# Side-chain preferences of an antibody Fv against a DUF3247 protein

The target is a DUF3247 domain-containing protein from Rhodanobacteraceae. The site considered here combines a surface of β-strands with a neighboring loop rich in proline and alanine.

Target sequence: MSKQAPRICTTDADVGRLETLISQLPAHGRVVLSLRNGTTYTGVVKVRASTQVFRDPQGEEGINAVITLESPAAPHGAWNLWLDQVEHVEHLDSGLGGEN

Starting Fv: VH: QVQLQQSGPGLVKPSQTLSLTCTVAGGSISSGDYSWSWIRQPAGKGLEWIGRIFYDGSTDYNPSLKSRVTISVDTSKNQFSLRLSSVTAEDTAVYYCARVFGGYGNPLPGFDVWGKGTTVTVSS VL: AIRMTQSPSSLSASVGDRVTITCQASQDVLGSLNWYQQKPGKAPKLLIYVANRLHTGVPSRFSGSGFGTDFTFTISSLQPEDIATYYCQQDWDLPFTFGQGTKLEIK

Predicted structure:
Amino acid sequence: MSKQAPRICTTDADVGRLETLISQLPAHGRVVLSLRNGTTYTGVVKVRASTQVFRDPQGEEGINAVITLESPAAPHGAWNLWLDQVEHVEHLDSGLGGEN
Amino acid sequence: QVQLQQSGPGLVKPSQTLSLTCTVAGGSISSGDYSWSWIRQPAGKGLEWIGRIFYDGSTDYNPSLKSRVTISVDTSKNQFSLRLSSVTAEDTAVYYCARVFGGYGNPLPGFDVWGKGTTVTVSS
Amino acid sequence: AIRMTQSPSSLSASVGDRVTITCQASQDVLGSLNWYQQKPGKAPKLLIYVANRLHTGVPSRFSGSGFGTDFTFTISSLQPEDIATYYCQQDWDLPFTFGQGTKLEIK
Repeated sequence: MSKQAPRICTTDADVGRLETLISQLPAHGRVVLSLRNGTTYTGVVKVRASTQVFRDPQGEEGINAVITLESPAAPHGAWNLWLDQVEHVEHLDSGLGGEN
Repeated sequence: QVQLQQSGPGLVKPSQTLSLTCTVAGGSISSGDYSWSWIRQPAGKGLEWIGRIFYDGSTDYNPSLKSRVTISVDTSKNQFSLRLSSVTAEDTAVYYCARVFGGYGNPLPGFDVWGKGTTVTVSS
Repeated sequence: AIRMTQSPSSLSASVGDRVTITCQASQDVLGSLNWYQQKPGKAPKLLIYVANRLHTGVPSRFSGSGFGTDFTFTISSLQPEDIATYYCQQDWDLPFTFGQGTKLEIK
């Protein structure tokens, strides 16, 4: 029985992009995520995400992943975001005070 | 272009309840893209966040005011409202409604749209 | 609640000067720090969000930097219309809190 997602990735390129994003989001990483719609989410990665099989609203199977960012100001203390919507990851720990 | 239109009385007697309403024009309060806050500023002083409400009615309040504050939403009127009970002279301030800048479900990137403010005086 | 302390509380500068205002949080707010401009009798106006990102329509002479607890707001070349009070604000933890403000005047 497949879990539901609002969107799925079905091409090797799109699935590869999800895996690249996952590699940038280690547990306990302090990040700012920029989504495709221009919104941003600041938080601490709770656990490394993994790709899973989901069904979209049309019943088609594909791949997606959920990232959980802990943030005290978020509803219930965390953001749960679909990785297919993430455009950019900024690492706050590695960028502190002029690191590349 | 979204605008926040404030209404409500500017004079309130001590021990009564302050009620203010903010109407969203040029946009929809039912959108999950934003949260809606009340913020106040006593004359010549800094800003104090009172609380926020989301489109689904969930709220967060400043602990300093939590026992006296209620924020509500009426999606059919495209409005959200503030009630602050048991007011004293210390509640005299300009009250602003404001929207959080950002997209779906994210209340955090900053207050990008503000109402013009309502001056509220608590006096006998 | 996270206390935000701005420095200085007021300053005077000449047109064309570089102006720097600092903001210190009592606890780590990561990059969740915003800057606002407020002119007398008006609502605050968002200038910078997430420490260093310019809000739409904000002139490039405004900038922000910092992470964690120490943040800086800079006007690279002060213009007459920049006379205002400036506030930092953290949105990392509830309740959201503002700095006490920095009043900027022209000499």

All structures are predictions, and each effect comes from comparing computed assessments of the interface, not from measurement. Binder residues carry the prefix H: (heavy chain) or L: (light chain), target residues have no prefix, and numbering is sequential along each chain.

## The light-chain contacts and the strand surface

The first variant combines L:R53G in CDR-L2 with L:W92P in CDR-L3, and predicted affinity decreases sharply. In the starting design, L:R53 hydrogen-bonds to S34 and forms a salt bridge with E90. L:W92 lies against T42, G43, S71 and P72, and its backbone hydrogen-bonds to that of A73. The variant cannot be placed reliably on the target. Glycine removes the charged side chain, while proline removes both the indole ring and a backbone NH, so either mutation could be responsible. The starting design remains the current lead.

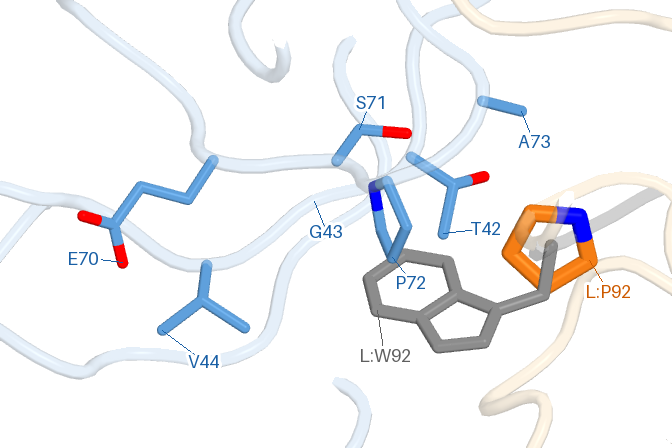
L:W92P overlaid on the earlier pose near T42 to V44 and E70 to A73, with the old side chain gray, the new one orange and target residues blue. Only one of the repeated predictions is pictured each time, with dashes for its possible hydrogen bonds; the text counts only contacts that most of the models share.

Pairing H:N106T in CDR-H3 with L:G31I in CDR-L1 improves predicted binding. H:N106 rests against Y41, whereas threonine only grazes Y41 and W79. L:G31 hardly reaches L92, whereas isoleucine packs against V32. Elsewhere, L:W92 gains contact with V44, L:V50 leaves V32, and the salt bridge from L:R53 to E90 disappears. Covering hydrophobic V32 with a branched aliphatic group plausibly helps, although the mutations are not tested separately. Both are carried forward.

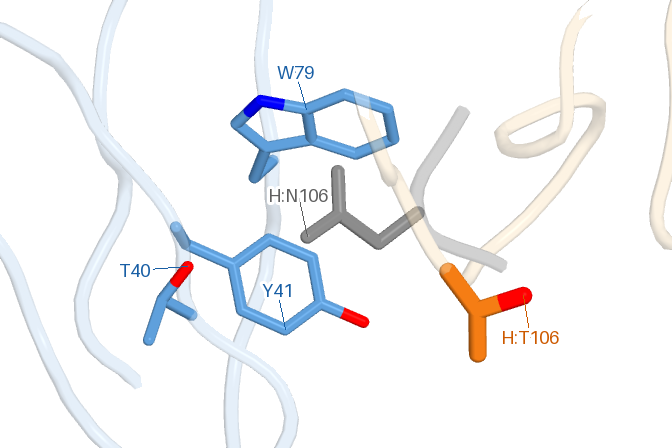
H:N106T beside T40, Y41 and W79.

## The A73 loop and neighboring T42

The CDR-H2 mutation H:R52I ranks lower than the current lead and is not kept. Arginine hydrogen-bonds to the backbone of A73, which an isoleucine side chain cannot do, and the new residue finds no lasting contact. The pose shifts, separating H:Y104 from P75 and L:W92 from V44. This suggests that the hydrogen bond helps align the Fv on the loop.

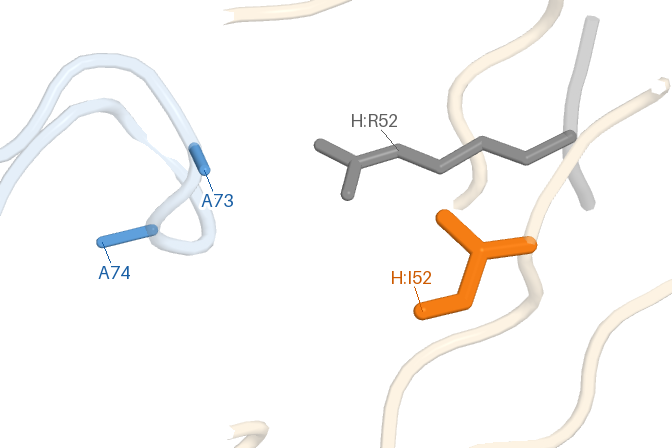
H:R52I near A73 and A74.

With L:L94T in CDR-L3, the modelled interaction gets much weaker. Leucine packs against A73 in the current lead, but the variant has no dependable binding orientation and is dropped. The shorter, more polar threonine is probably a poor partner for the alanine methyl group.

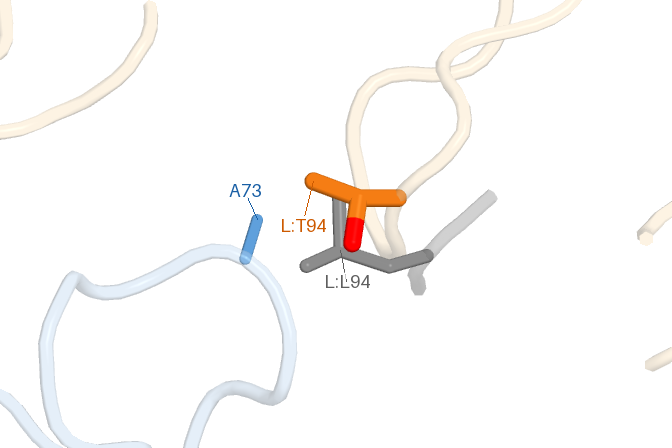
L:L94T next to A73.

L:S32M in CDR-L1 is favored by the calculation. Serine only brushes T42, while methionine packs against it, and its longer, flexible side chain presumably fills that space better. The gain comes even though L:W92 gives up T42 and the framework residue L:F67 loses L92. This variant becomes the current lead.

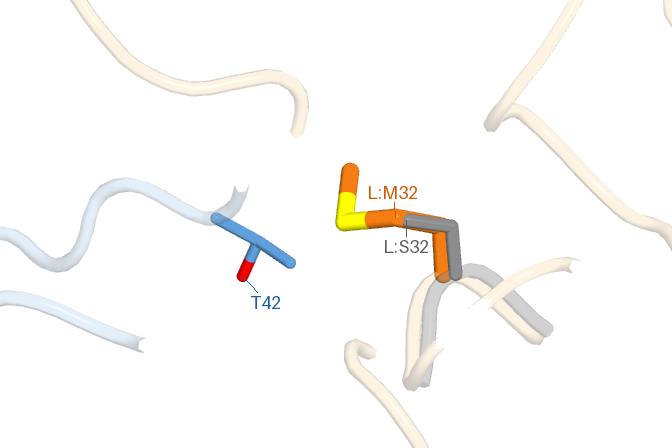
L:S32M beside T42.

Predicted binding is reduced by H:F54G in CDR-H2. The phenyl ring sits against P75, a common pairing between an aromatic side chain and proline, and glycine makes no persistent contact. The backbone hydrogen bond from H:G105 to Y41 is also lost. Uncovering P75 is the likely cost, and the phenylalanine stays.

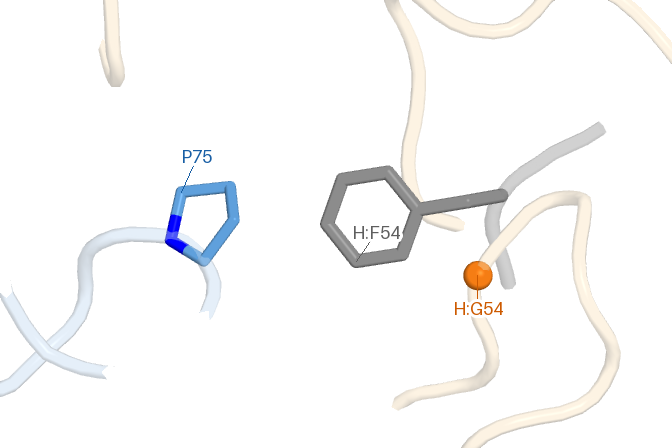
H:F54G next to P75.

## CDR-H3 and CDR-L3

Predicted affinity increases with H:P109Q in CDR-H3. Neither proline nor glutamine is in steady contact with the target, although L:F67 regains L92. The local contacts do not explain the gain, but releasing the backbone constraint of proline may let the loop settle differently. The mutation joins the current lead.

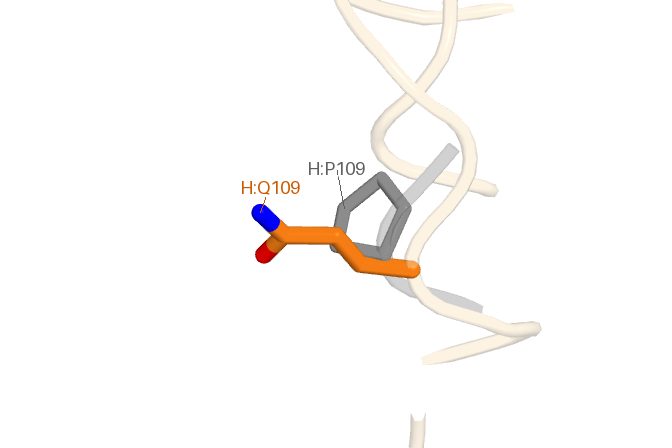
H:P109Q, with no target residue close enough to be drawn.

L:W92A in CDR-L3 is strongly disfavored by the calculation. Alanine preserves the backbone hydrogen bond with A73 but loses the packing against G43, V44, S71 and P72. The hydrogen bond alone thus appears insufficient, and the value of this position seems to lie in a broad ring that spans strand and loop. Tryptophan is retained.

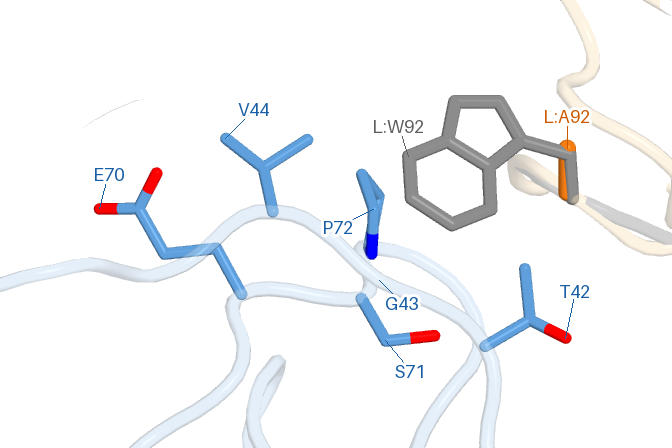
L:W92A among T42, G43, V44, E70, S71 and P72.

H:V100G in CDR-H3 leaves predicted binding essentially unchanged. Neither residue engages the target consistently, which fits the lack of effect. The mutation is not adopted.

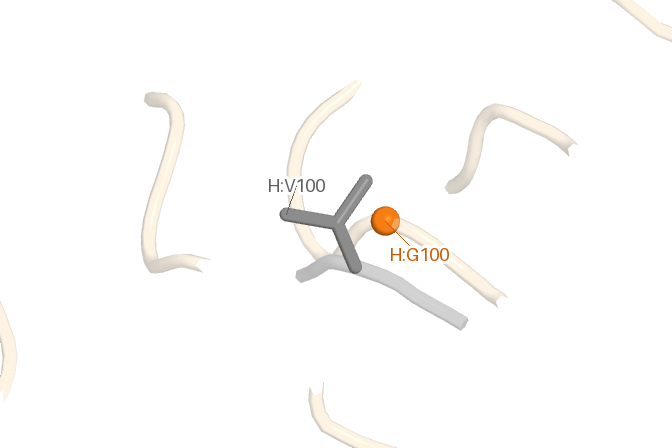
H:V100G, with no target residue within drawing range.

The adjacent mutation H:F101G ranks about level with the current lead. This position also lacks a stable contact before and after, so even a large aromatic group appears to add little here. The current lead stays as it is.

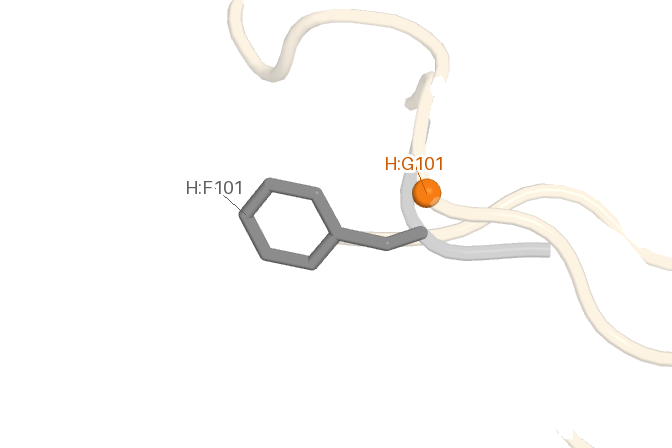
H:F101G, with no target residue near enough to show.

When CDR-H3 carries H:P107L, predicted affinity decreases greatly. Proline lies along T39, T40 and Y41. Leucine still packs against T40 and Y41 and adds a backbone hydrogen bond with T40, but it loses T39. Further away, H:L108 separates from A73, L:I31 from T42 and L:F67 from L92. The compact, rigid proline may hold the loop in a shape that seats both chains, and it is kept.

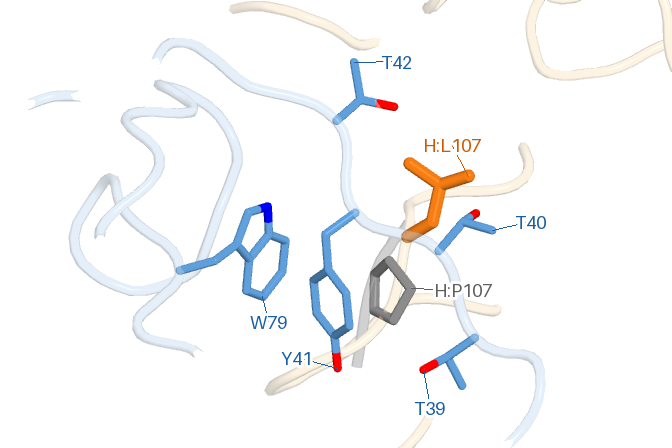
H:P107L beside T39 to T42 and W79.

## The T40 strand and the P72 to P75 segment

A variant with L:R53N in CDR-L2 and L:L94G in CDR-L3 ranks far lower and is discarded. In the current lead, L:R53 only skims G38 and T40, while L:L94 packs against A73. The prediction gives no trustworthy arrangement for the new complex. The resemblance to L:L94T makes loss of the leucine the likelier cause, although a contribution from L:R53N cannot be excluded.

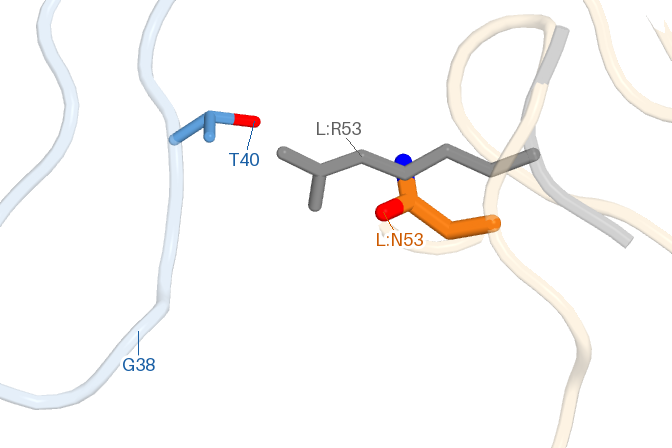
L:R53N near G38 and T40.

Together, H:F54D in CDR-H2 and H:Y104S in CDR-H3 weaken the modelled interaction. Both original rings rest on P75. Aspartate makes no steady contact, serine scarcely reaches P75, and L:F67 loses L92. Small polar groups seem poorly suited to replace all the aromatic cover on this proline, and neither mutation is kept.

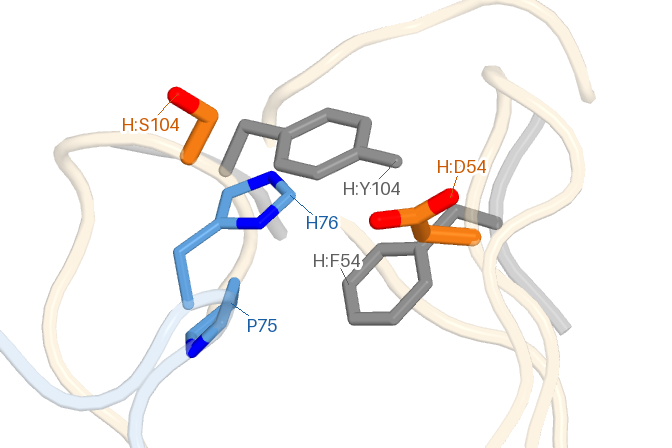
H:Y104S and H:F54D near P75 and H76.

Combining H:G103V in CDR-H3 with L:W92H in CDR-L3 greatly reduces predicted binding. In the current lead, H:G103 lightly touches P75 and W79, and L:W92 bridges strand and loop. The variant's placement is too uncertain to assign contacts. Histidine is smaller and more polar than tryptophan, so the result agrees with L:W92A, but valine could also crowd or strain CDR-H3. The pair is set aside.

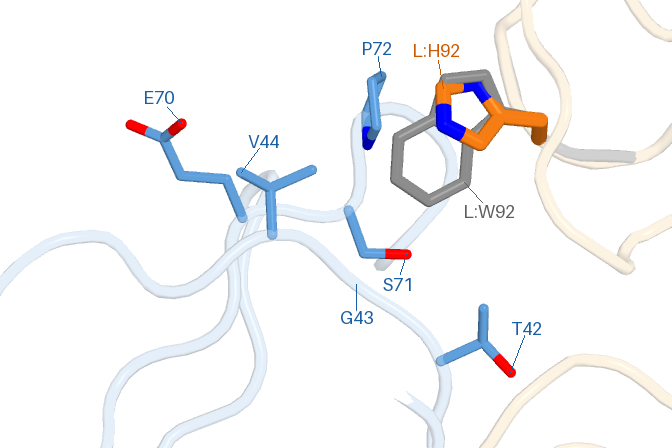
L:W92H overlaid on the earlier pose near T42 to V44 and E70 to P72.

For H:Y104T in CDR-H3, predicted affinity stays about the same. Tyrosine packs against P75, while threonine makes only glancing contact with P75 and W79. This ring therefore seems dispensable while H:F54 is present, which points to H:F54D as the more costly partner of H:Y104S. The current lead keeps its tyrosine.

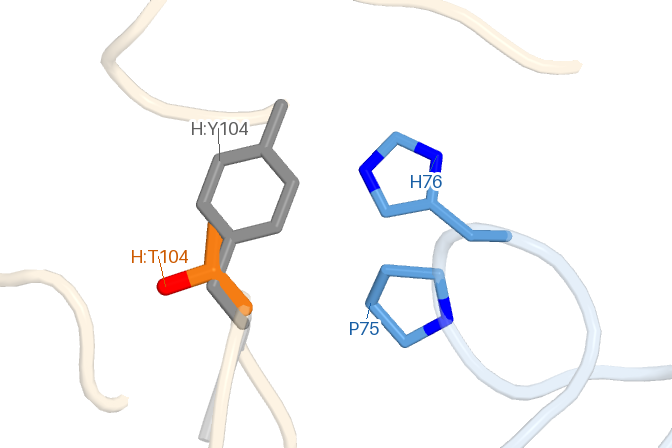
H:Y104T beside P75 and H76.

H:P107Y in CDR-H3, together with L:R53S in CDR-L2, is heavily disfavored by the calculation. The Fv adopts a different pose. Tyrosine packs against A78 and W79 instead of following proline along T39 to Y41, and serine hydrogen-bonds to K46 and E70, whereas arginine lies near G38 and T40. These new contacts apparently do not compensate for the original arrangement. A shaping role for H:P107 would again fit, though this variant does not isolate it. Neither mutation is carried forward.

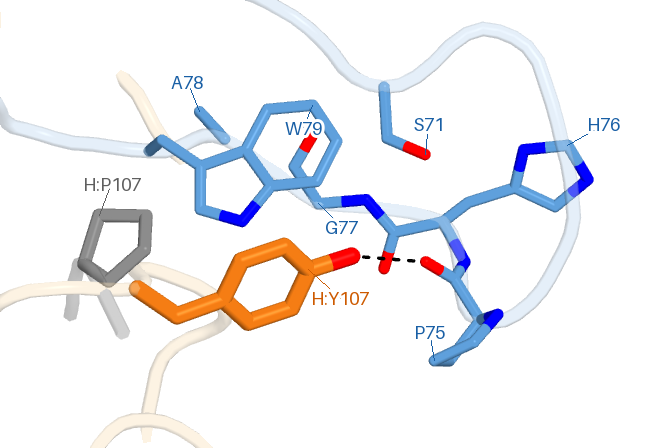
H:P107Y with the old binder overlaid on the new pose, near S71 and P75 to W79.

## The complete interface

The best design carries H:N106T, H:P109Q, L:G31I and L:S32M. It ranks far higher than the starting Fv, and its interface is predicted with confidence.

Final Fv: VH: QVQLQQSGPGLVKPSQTLSLTCTVAGGSISSGDYSWSWIRQPAGKGLEWIGRIFYDGSTDYNPSLKSRVTISVDTSKNQFSLRLSSVTAEDTAVYYCARVFGGYGTPLQGFDVWGKGTTVTVSS VL: AIRMTQSPSSLSASVGDRVTITCQASQDVLIMLNWYQQKPGKAPKLLIYVANRLHTGVPSRFSGSGFGTDFTFTISSLQPEDIATYYCQQDWDLPFTFGQGTKLEIK

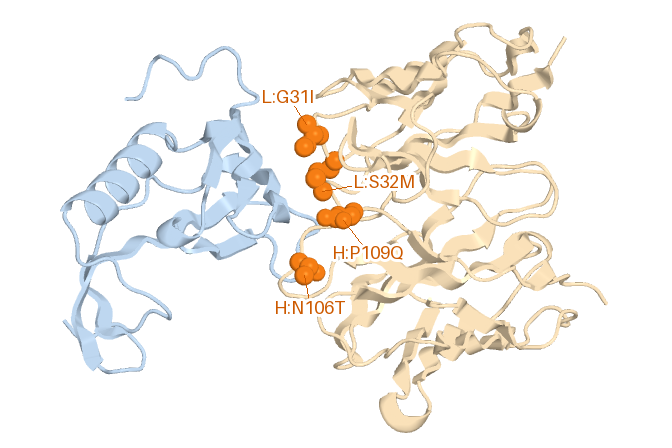
The final complex, with the target pale blue, the binder pale orange and the side chains that differ from the start as orange spheres.

The predictions favor a largely nonpolar surface that grips the P72 to P75 loop and the adjoining strands together. The clearest preferences are a large aromatic ring at L:W92 across G43, V44, S71 and P72, an aliphatic side chain at L:L94 against A73, and proline at H:P107 along T39 to Y41. A hydrogen-bond donor at H:R52 for the A73 backbone and an aromatic ring at H:F54 on P75 support this core.

On the strands, the calculation favors larger hydrophobic residues in CDR-L1. L:M32 meets T42, and L:I31, introduced together with H:T106, covers V32, T42 and L92 in the final model. Glutamine is preferred to proline at H:109 despite having no steady contact, while H:V100, H:F101 and H:Y104 each tolerate a smaller residue.

The changes to avoid, according to the predictions, are shrinking the nonpolar side chains at L:W92, L:L94 and H:F54 or making them polar, removing the donor at H:R52, and replacing H:P107 with a bulkier residue, even when the model shows a new hydrogen bond in return.